# Designing a nanobody against a DUF943 family protein

A protein surface made of strands, helices and loops poses a mixed chemical problem. Its polar groups give up water when a partner covers them, its nonpolar side chains present a shape to be matched, and its charges can attract or repel. Here a nanobody (VHH) faces such a surface on a DUF943 family protein from Enterobacterales.

Target sequence: MKIIAVYSDGSYADVLVKNFPLTDNSKIKWWQKNIPMMKKRFNVPEPSENGVFHVSFWNFDDGYKPAGKEDLLCFNQMKSEVRCVEKKKLMEVKKNKNGEVSILTDDAYVLSKKSTFIKRE

Starting nanobody: EVQLVESGGGLVQPGGSLRLSCAASGRTLSDYYMAWFRQAPGQEREFVAGISWDGSTTLYADSVRGRFTNSRDNSKNTLYLQMNSLRAEDTAVYYCAASEVLFVRGGNVALPPDYWGQGTLVTVSS

Backbone model:
């Protein structure tokens, strides 16, 4: 597993990765283990005044692609023609206004008071 | 493991030009985002220019945009910085840096470099 790029803007961050863990359990364990590193190295997550944050993880399979193709995720902060990736989202970690931390993959998980993520539905 | 050695620094008059080189050894540069940073006396290091592993994406600090050109020659495992229209405020030690991770924060490149060169001094003075 390798982090390729981190794009942060306030309480929102996009993380491009290669060889991300395949199972939901391994994705959740990766996040829990690596929160201190992400915070120290990138200041991610950076909660808003309301405590809200969003961190999205994207698969970086084929590298950057030129802007202008439909349905791409583009990083317009980069003043370059080649600034987009395919929208292959792997995981989203968020905290809402009520302080609830959740992880979204193909399924949804919510952080319990025992510090474990529990699948919803 | 990567070693980076800068060269090409020196004394130049305002309006002049210099070309800095950064030779890499240990591993190929094709796996790295490469960048130039500079540090003037009493200042923190600041980002100058960055370039992606294949050269397709180049980034510049606003203070150097239009005057500096970052390029790479992967066959020579070398990074270049062409500096034109030099000004006194460009006086600094210039560092080559390599990172496996591109970090962009609020529209600015904020690389957490994995490797640094030792630097080359550029002095712009009449």
């Amino acid at each position: 597993m390798k982090i390729i790029a981190v794009y942060s803007d306030g309480s929102y961050a996009d993380v491009l990765v290669k060889n991300f863990p395949l199972t939901d359990n391994s994705k959740i364990k990766w996040w829990q283990k690596n929160i201190p590193m992400m915070k120290k190295r990138f200041n991610v997550p950076e909660p808003s005044e309301n405590g809200v944050f969003h961190v999205s993880f994207w698969n970086f399979d084929d590298g950057y692609k030129p802007a202008g193709k439909e349905d791409l995720l583009c990083f317009n902060q980069m003043k370059s023609e080649v600034r987009c990736v395919e929208k292959k989202k792997l995981m989203e970690v968020k905290k809402n206004k009520n302080g609830e931390v959740s992880i979204l993959t193909d399924d949804a998980y919510v952080l319990s008071k025992k510090s474990t993520f529990i699948k919803r539905e | 493991e990567v070693q980076l050695v800068e060269s090409g620094g020196g004394l130049v008059q305002p309006g002049g030009s210099l070309r800095l080189s950064c030779a890499a050894s240990g591993r190929t540069l094709s796996d790295y985002y490469m960048a130039w940073f500079r540090q003037a006396p009493g200042q923190e290091r600041e980002f100058v220019a960055g370039i992606s592993w294949d050269g397709s994406t180049t980034l510049y600090a606003d203070s150097v945009r239009g005057r500096f050109t970052n390029s790479r020659d992967n066959s020579k495992n070398t990074l270049y910085l062409q500096m034109n229209s030099l000004r006194a405020e460009d006086t600094a030690v210039y560092y080559c840096a390599a990172s496996e991770v591109l970090f962009v924060r609020g529209g600015n490149v904020a690389l957490p470099p994995d490797y640094w060169g030792q630097g080359t001094l550029v002095t712009v003075s009449s």

All structures and binding effects described here are computed predictions, with no laboratory measurement behind them. Residues are numbered sequentially along each chain, without an antibody numbering scheme.

In the starting model, the binder's CDR3 loop pairs its backbone with a target strand at I4, V6 and S8, while CDR2 lies against target M78 and V82. Every mutation is in the binder, and each candidate is built on the running best and compared with it.

## The CDR3 strand and its surroundings

Q: True or false: V104I strengthens binding to the target.

A: True, predicted binding improves. Binder V104, in CDR3, makes backbone hydrogen bonds with target V6 and S8 and rests against Y7. Isoleucine keeps all of this and also reaches target Q77 and M78, so its extra carbon probably fills space that valine leaves open. In CDR2, binder T57 gains a hydrogen bond to target S80 and contact with V82. V104I is carried forward.

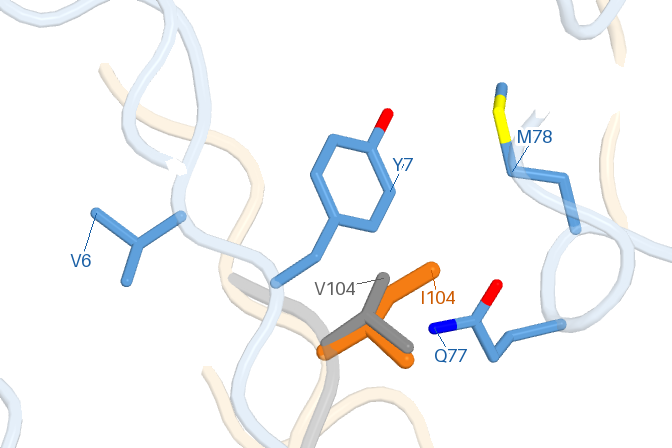
V104I, with the old side chain in gray, the new one in orange, and target V6, Y7, Q77 and M78 in blue. Throughout, dashed lines are the polar contacts of just the one model drawn; only those that persist from model to model count as bonds in the text.

Q: Would S52N with V101T leave the nanobody binding any differently from the running best?

A: Yes, it is predicted to bind more weakly. Binder position 52, in CDR2, makes no lasting target contact as either residue. In CDR3, V101 sits against target I3, A5 and F42. Threonine keeps those neighbours and adds a hydrogen bond to the I3 backbone, but burying a hydroxyl among nonpolar groups may cost more than that bond returns. This candidate alone cannot separate the mutations, and neither is kept.

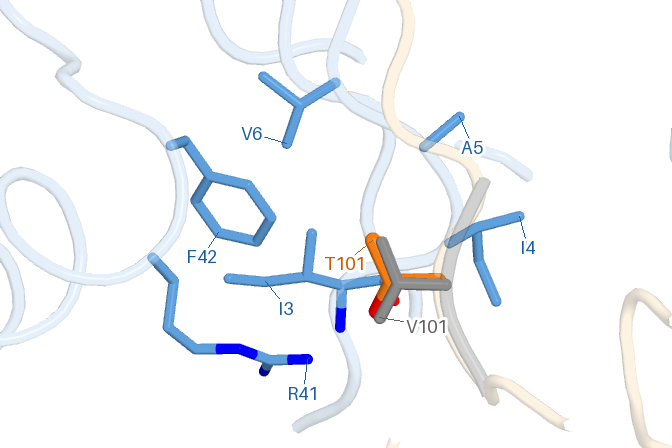
V101T among target I3, I4, A5, V6, R41 and F42.

Q: Is binding to the target worse or better with G107V?

A: Worse, by prediction. Binder G107, in CDR3, only grazes target Q77, and valine finds no steady partner. Meanwhile binder T57 loses its packing against target Y64 and V82 and its hydrogen bond to S80. Glycine allows backbone angles that valine resists, so the mutation may reshape the loop and shift how the binder sits. Glycine stays.

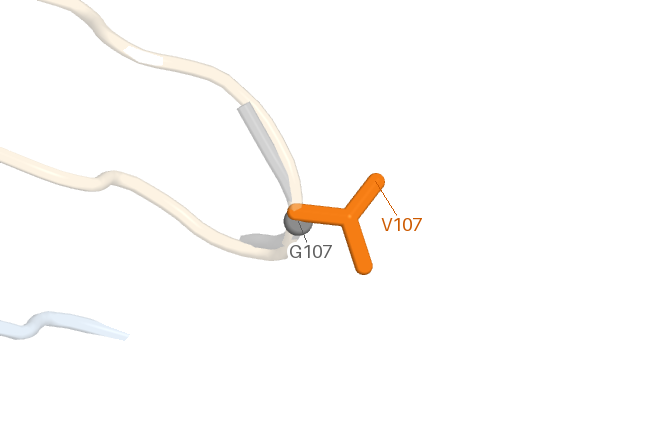
G107V, with no target residue near enough to be drawn.

Q: Would T57K make the binder better?

A: Probably not; it looks far worse in the model. Binder T57 nestles among target Y64, M78 and V82, hydrogen bonding to S80 and the V82 backbone. Lysine retains Y64 and the bond to V82 and reaches target E81, but gives up the other contacts. Binder T58 also loses its backbone hydrogen bond to target S80. A long, charged side chain seems ill suited to this largely nonpolar niche, and it is dropped.

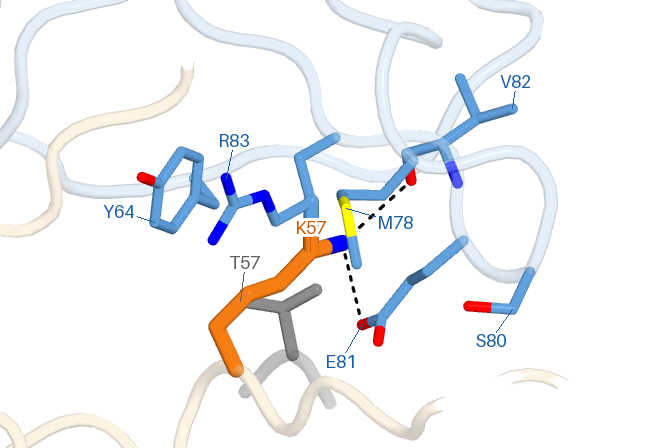
T57K beside target Y64, M78, S80, E81, V82 and R83.

## The edges of the interface

Q: True or false: P113A strengthens binding to the target.

A: False; computed binding is essentially unchanged. Neither proline nor alanine at this CDR3 position holds a contact with the target, which may explain the tolerance. Binder T57 loses packing against target Y64 and V82 and its bond to S80, just as with G107V, so those losses alone cannot explain that earlier result. The running best is unchanged.

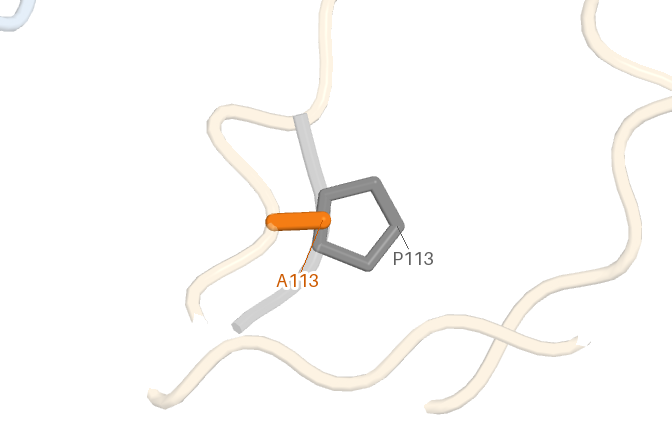
P113A, with no target residue within drawing distance.

Q: Would S52N alone leave the nanobody binding any differently?

A: No, essentially no differently in the prediction. Serine has no steady target contact, and asparagine only brushes target Y64, while binder T57 loses its hydrogen bond to target S80. S52N is not kept. Its neutrality suggests that V101T causes the decline when the two are paired, although a combined effect remains possible.

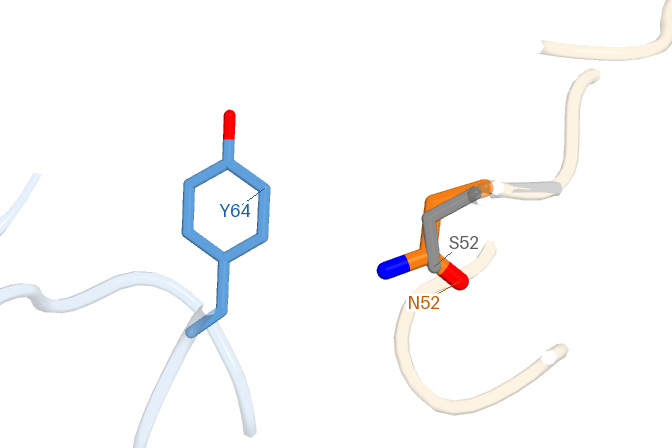
S52N near target Y64.

Q: Is binding worse or better with R105H?

A: Neither; predicted binding is about the same. Binder R105, in CDR3, forms a salt bridge with target E46, whereas histidine hydrogen bonds to target S8. One polar contact may compensate for the other, or the salt bridge may be worth little, as is common where water competes for the charges. Arginine remains.

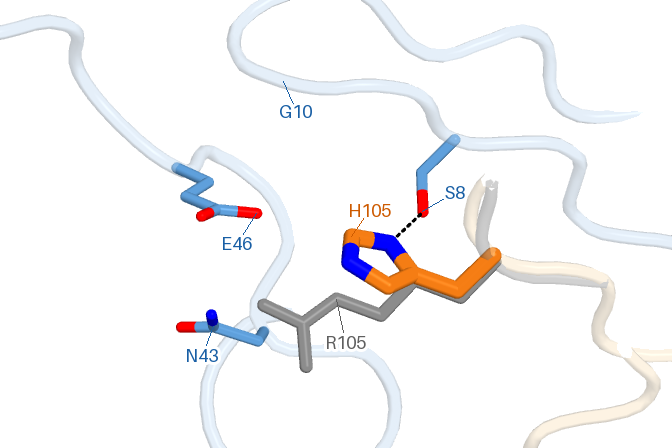
R105H with target S8, G10, N43 and E46.

Q: Would W53S with S56R make the binder better?

A: Probably not; modelled binding looks unchanged. Both positions lie in CDR2. Binder W53 leans on target F60, a contact that serine loses. Binder S56 skims target Y64 and V82, while arginine hydrogen bonds to the Y64 backbone. Binder T57 and T58 also lose their bonds to target S80, and T57 parts from Y64. Gains and losses may cancel, but the contacts do not settle this. Neither mutation is kept.

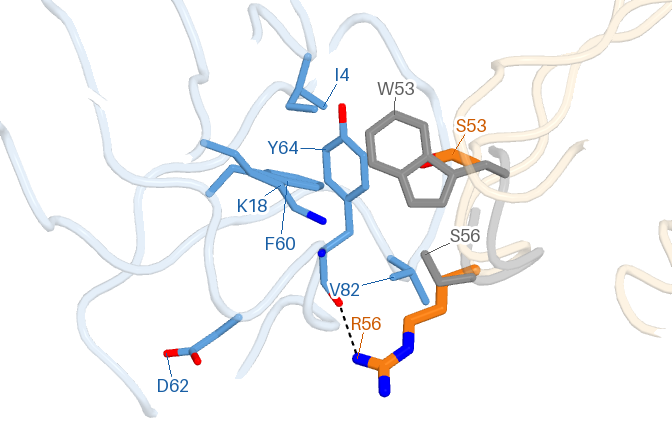
W53S and S56R with target I4, K18, F60, D62, Y64 and V82.

## The strand pairing and the CDR2 niche

Q: True or false: L102P with R105Q strengthens binding to the target.

A: False; predicted binding gets far weaker. In the running best, binder L102 makes backbone hydrogen bonds with target I4 and V6 and touches A5, while binder R105 pairs with target E46. The candidate cannot be placed reliably on the target, so its contacts are unknown. Proline lacks the backbone NH used in strand pairing, and R105H suggests that the salt bridge is dispensable. L102P is thus the likelier cause, though it is not tested alone. Both are discarded.

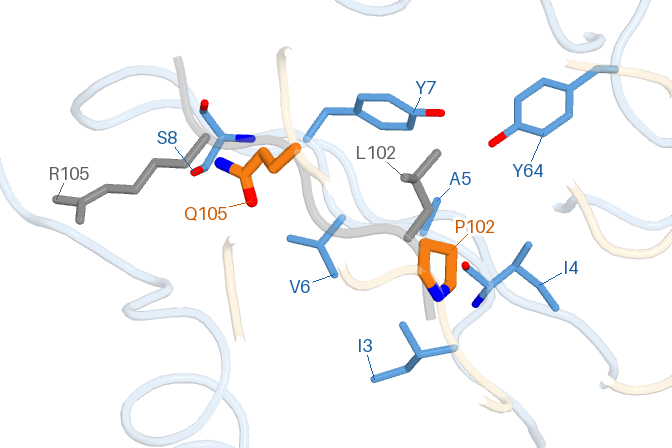
L102P and R105Q laid onto the earlier design's pose, beside target I3 through S8 and Y64.

Q: Would T57Y leave the nanobody binding any differently from the running best?

A: Yes, more weakly, according to the model. Tyrosine lies against target M78 and S80, but lacks threonine's packing with Y64 and V82 and its hydrogen bonds to S80 and V82. The backbone bond from binder T58 to target S80 goes too. The ring is probably too bulky to sit where threonine does, and it is not adopted.

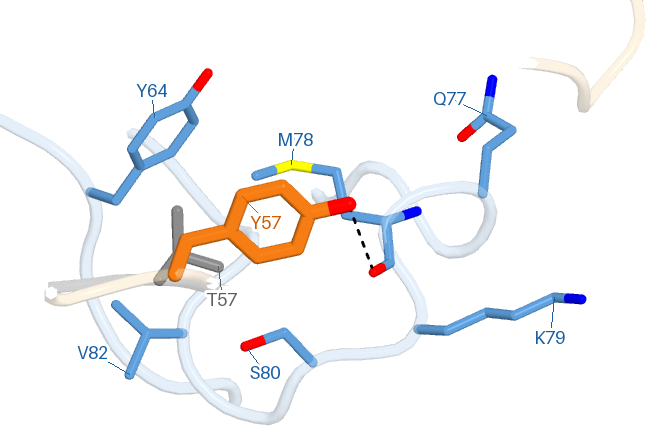
T57Y with target Y64, Q77, M78, K79, S80 and V82.

Q: Is binding worse or better with V101M?

A: Neither; it is predicted to stay about the same. Methionine keeps valine's contacts with target I3, A5 and F42 and adds I4 and V6, while binder L102 gains contact with target Y7. More contacts need not mean a better design, and the cost of ordering a flexible side chain may offset them here. Valine stays.

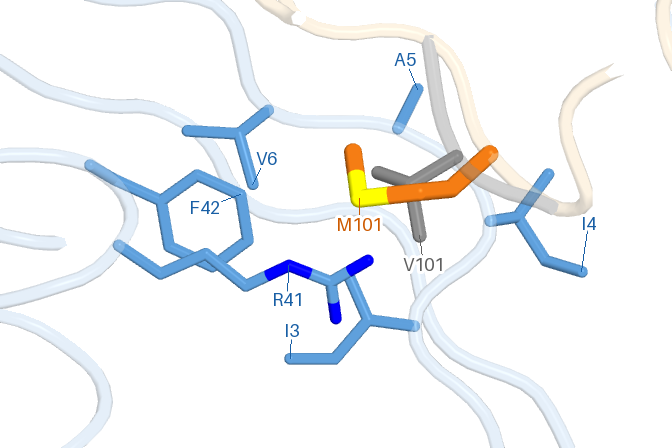
V101M among target I3, I4, A5, V6, R41 and F42.

Q: Would T57V with A110L make the binder better?

A: Probably, yes; computed binding improves. Valine has nearly threonine's shape, with a methyl in place of the hydroxyl. It still fits against target Y64, M78 and V82, although the hydrogen bonds to S80 and V82 disappear, including the one from binder T58. Binder L102 gains contact with target Y7. Position 110, in CDR3, has no steady target contact before or after. A closer nonpolar match at 57 is plausible, but an indirect effect of A110L cannot be excluded. Both mutations enter the running best.

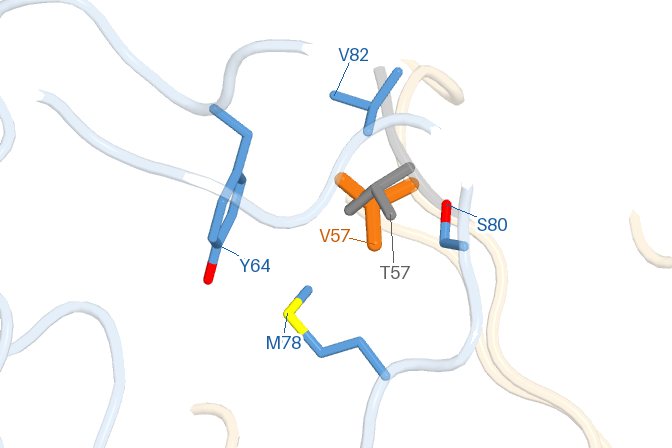
T57V against target Y64, M78, S80 and V82.

Q: True or false: F103W strengthens binding to the target.

A: True, binding is predicted to improve. Binder F103, in the paired stretch of CDR3, rests on target V6 and F42. Tryptophan preserves these contacts, extends to target N43 and hydrogen bonds to S8. Its larger ring and indole NH appear to suit a spot where nonpolar surface meets polar residues. F103W is carried forward.

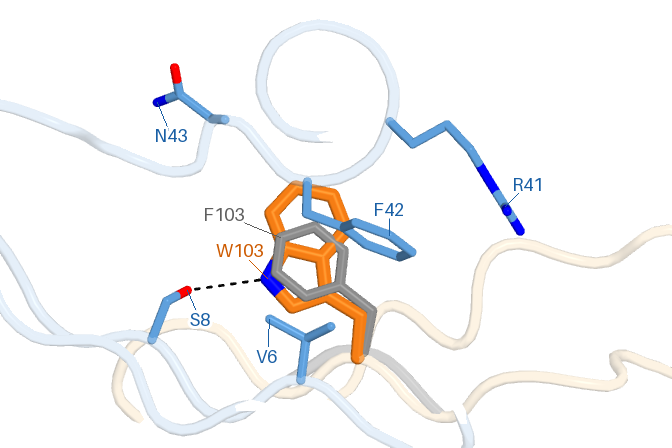
F103W with target V6, S8, R41, F42 and N43.

## CDR2 beside target V82

Q: Would S56T leave the nanobody binding any differently?

A: No, essentially no differently in the model. Serine and threonine at binder position 56 each make only glancing contact with target V82, so the added methyl seems to find little to cover. Serine is retained.

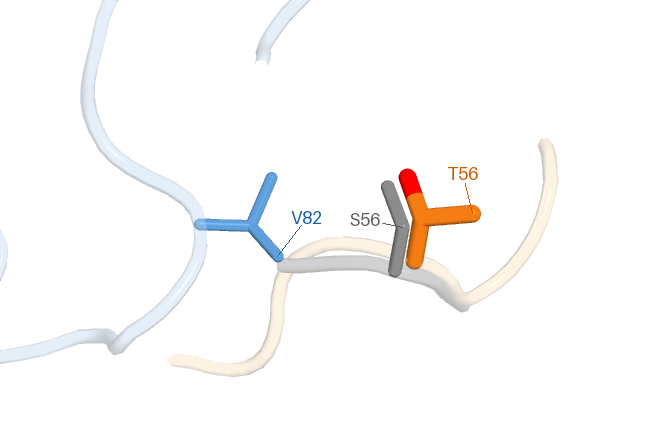
S56T near target V82.

Q: Is binding worse or better with V57S?

A: Far worse, by prediction. Serine makes a hydrogen bond to the backbone of target V82 but loses valine's packing against Y64, M78 and V82. A new contact between binder V101 and target I4 does not make up the difference. Filling this niche appears to matter more than hydrogen bonding within it, and valine stays.

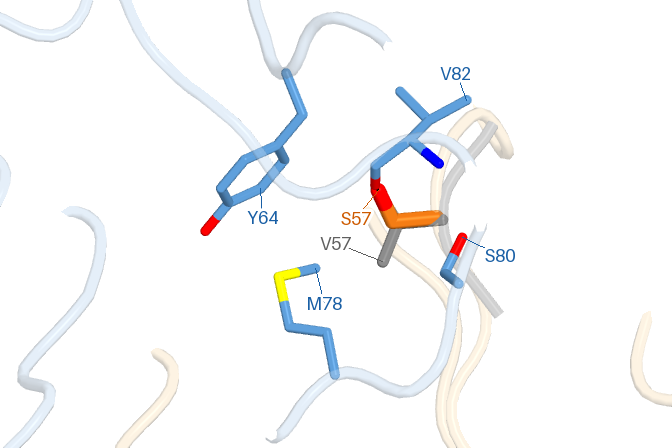
V57S beside target Y64, M78, S80 and V82.

Q: Would V57I make the binder better?

A: Probably not; predicted binding looks worse. Isoleucine touches target Y64, M78 and V82 just as valine does, so its own contacts do not explain the result. Binder Y33, in CDR1, loses its packing against target I4, which hints that the extra carbon nudges the binder out of position. The mutation is not kept.

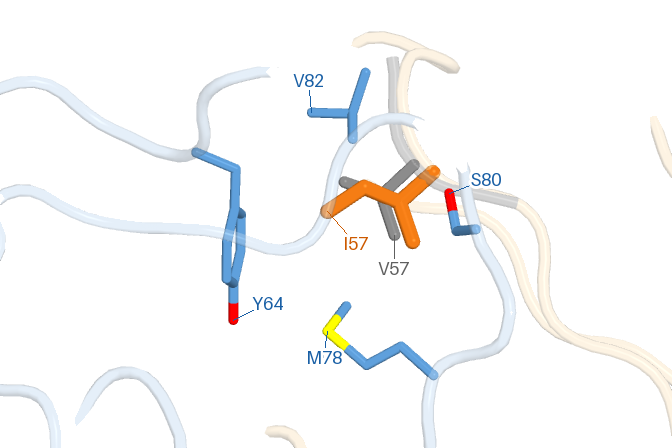
V57I beside target Y64, M78, S80 and V82.

## The whole interface

The best design overall carries T57V, F103W, V104I and A110L. It is predicted to bind far better than the starting nanobody, and its interface is modelled with confidence.

Final sequence: EVQLVESGGGLVQPGGSLRLSCAASGRTLSDYYMAWFRQAPGQEREFVAGISWDGSVTLYADSVRGRFTNSRDNSKNTLYLQMNSLRAEDTAVYYCAASEVLWIRGGNVLLPPDYWGQGTLVTVSS

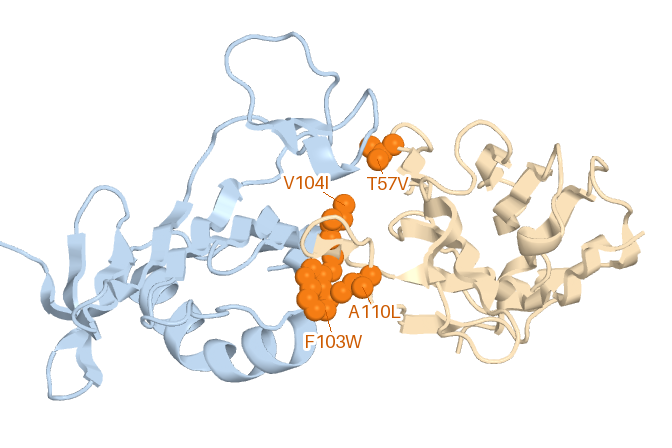
The final complex, with the target in pale blue, the binder in pale orange and the side chains that differ from the start as orange spheres.

The predictions favor a binder whose CDR3 backbone, at positions 102, 104 and 106, pairs with target I4, V6 and S8. Along that stretch they favor nonpolar valine or methionine at 101, tryptophan at 103 against target V6, F42 and N43, and isoleucine at 104 against target Y7, Q77 and M78. At binder position 57 they favor a compact, branched side chain among target Y64, M78 and V82, with valine in the best design.

Around this core, binder Y33 and W53 cover target I4, and salt bridges join binder D31 and E100 to target K2 and binder D62 to target K79, though none of these residues is tested alone. Binder positions 52, 56, 105 and 113 tolerate the single mutations tried without a predicted gain.

The predictions argue against serine, isoleucine, tyrosine or lysine at binder position 57 and against valine in place of G107. With less certainty, because the evidence comes from paired mutations, they also argue against a polar side chain at 101 and proline within the paired strand.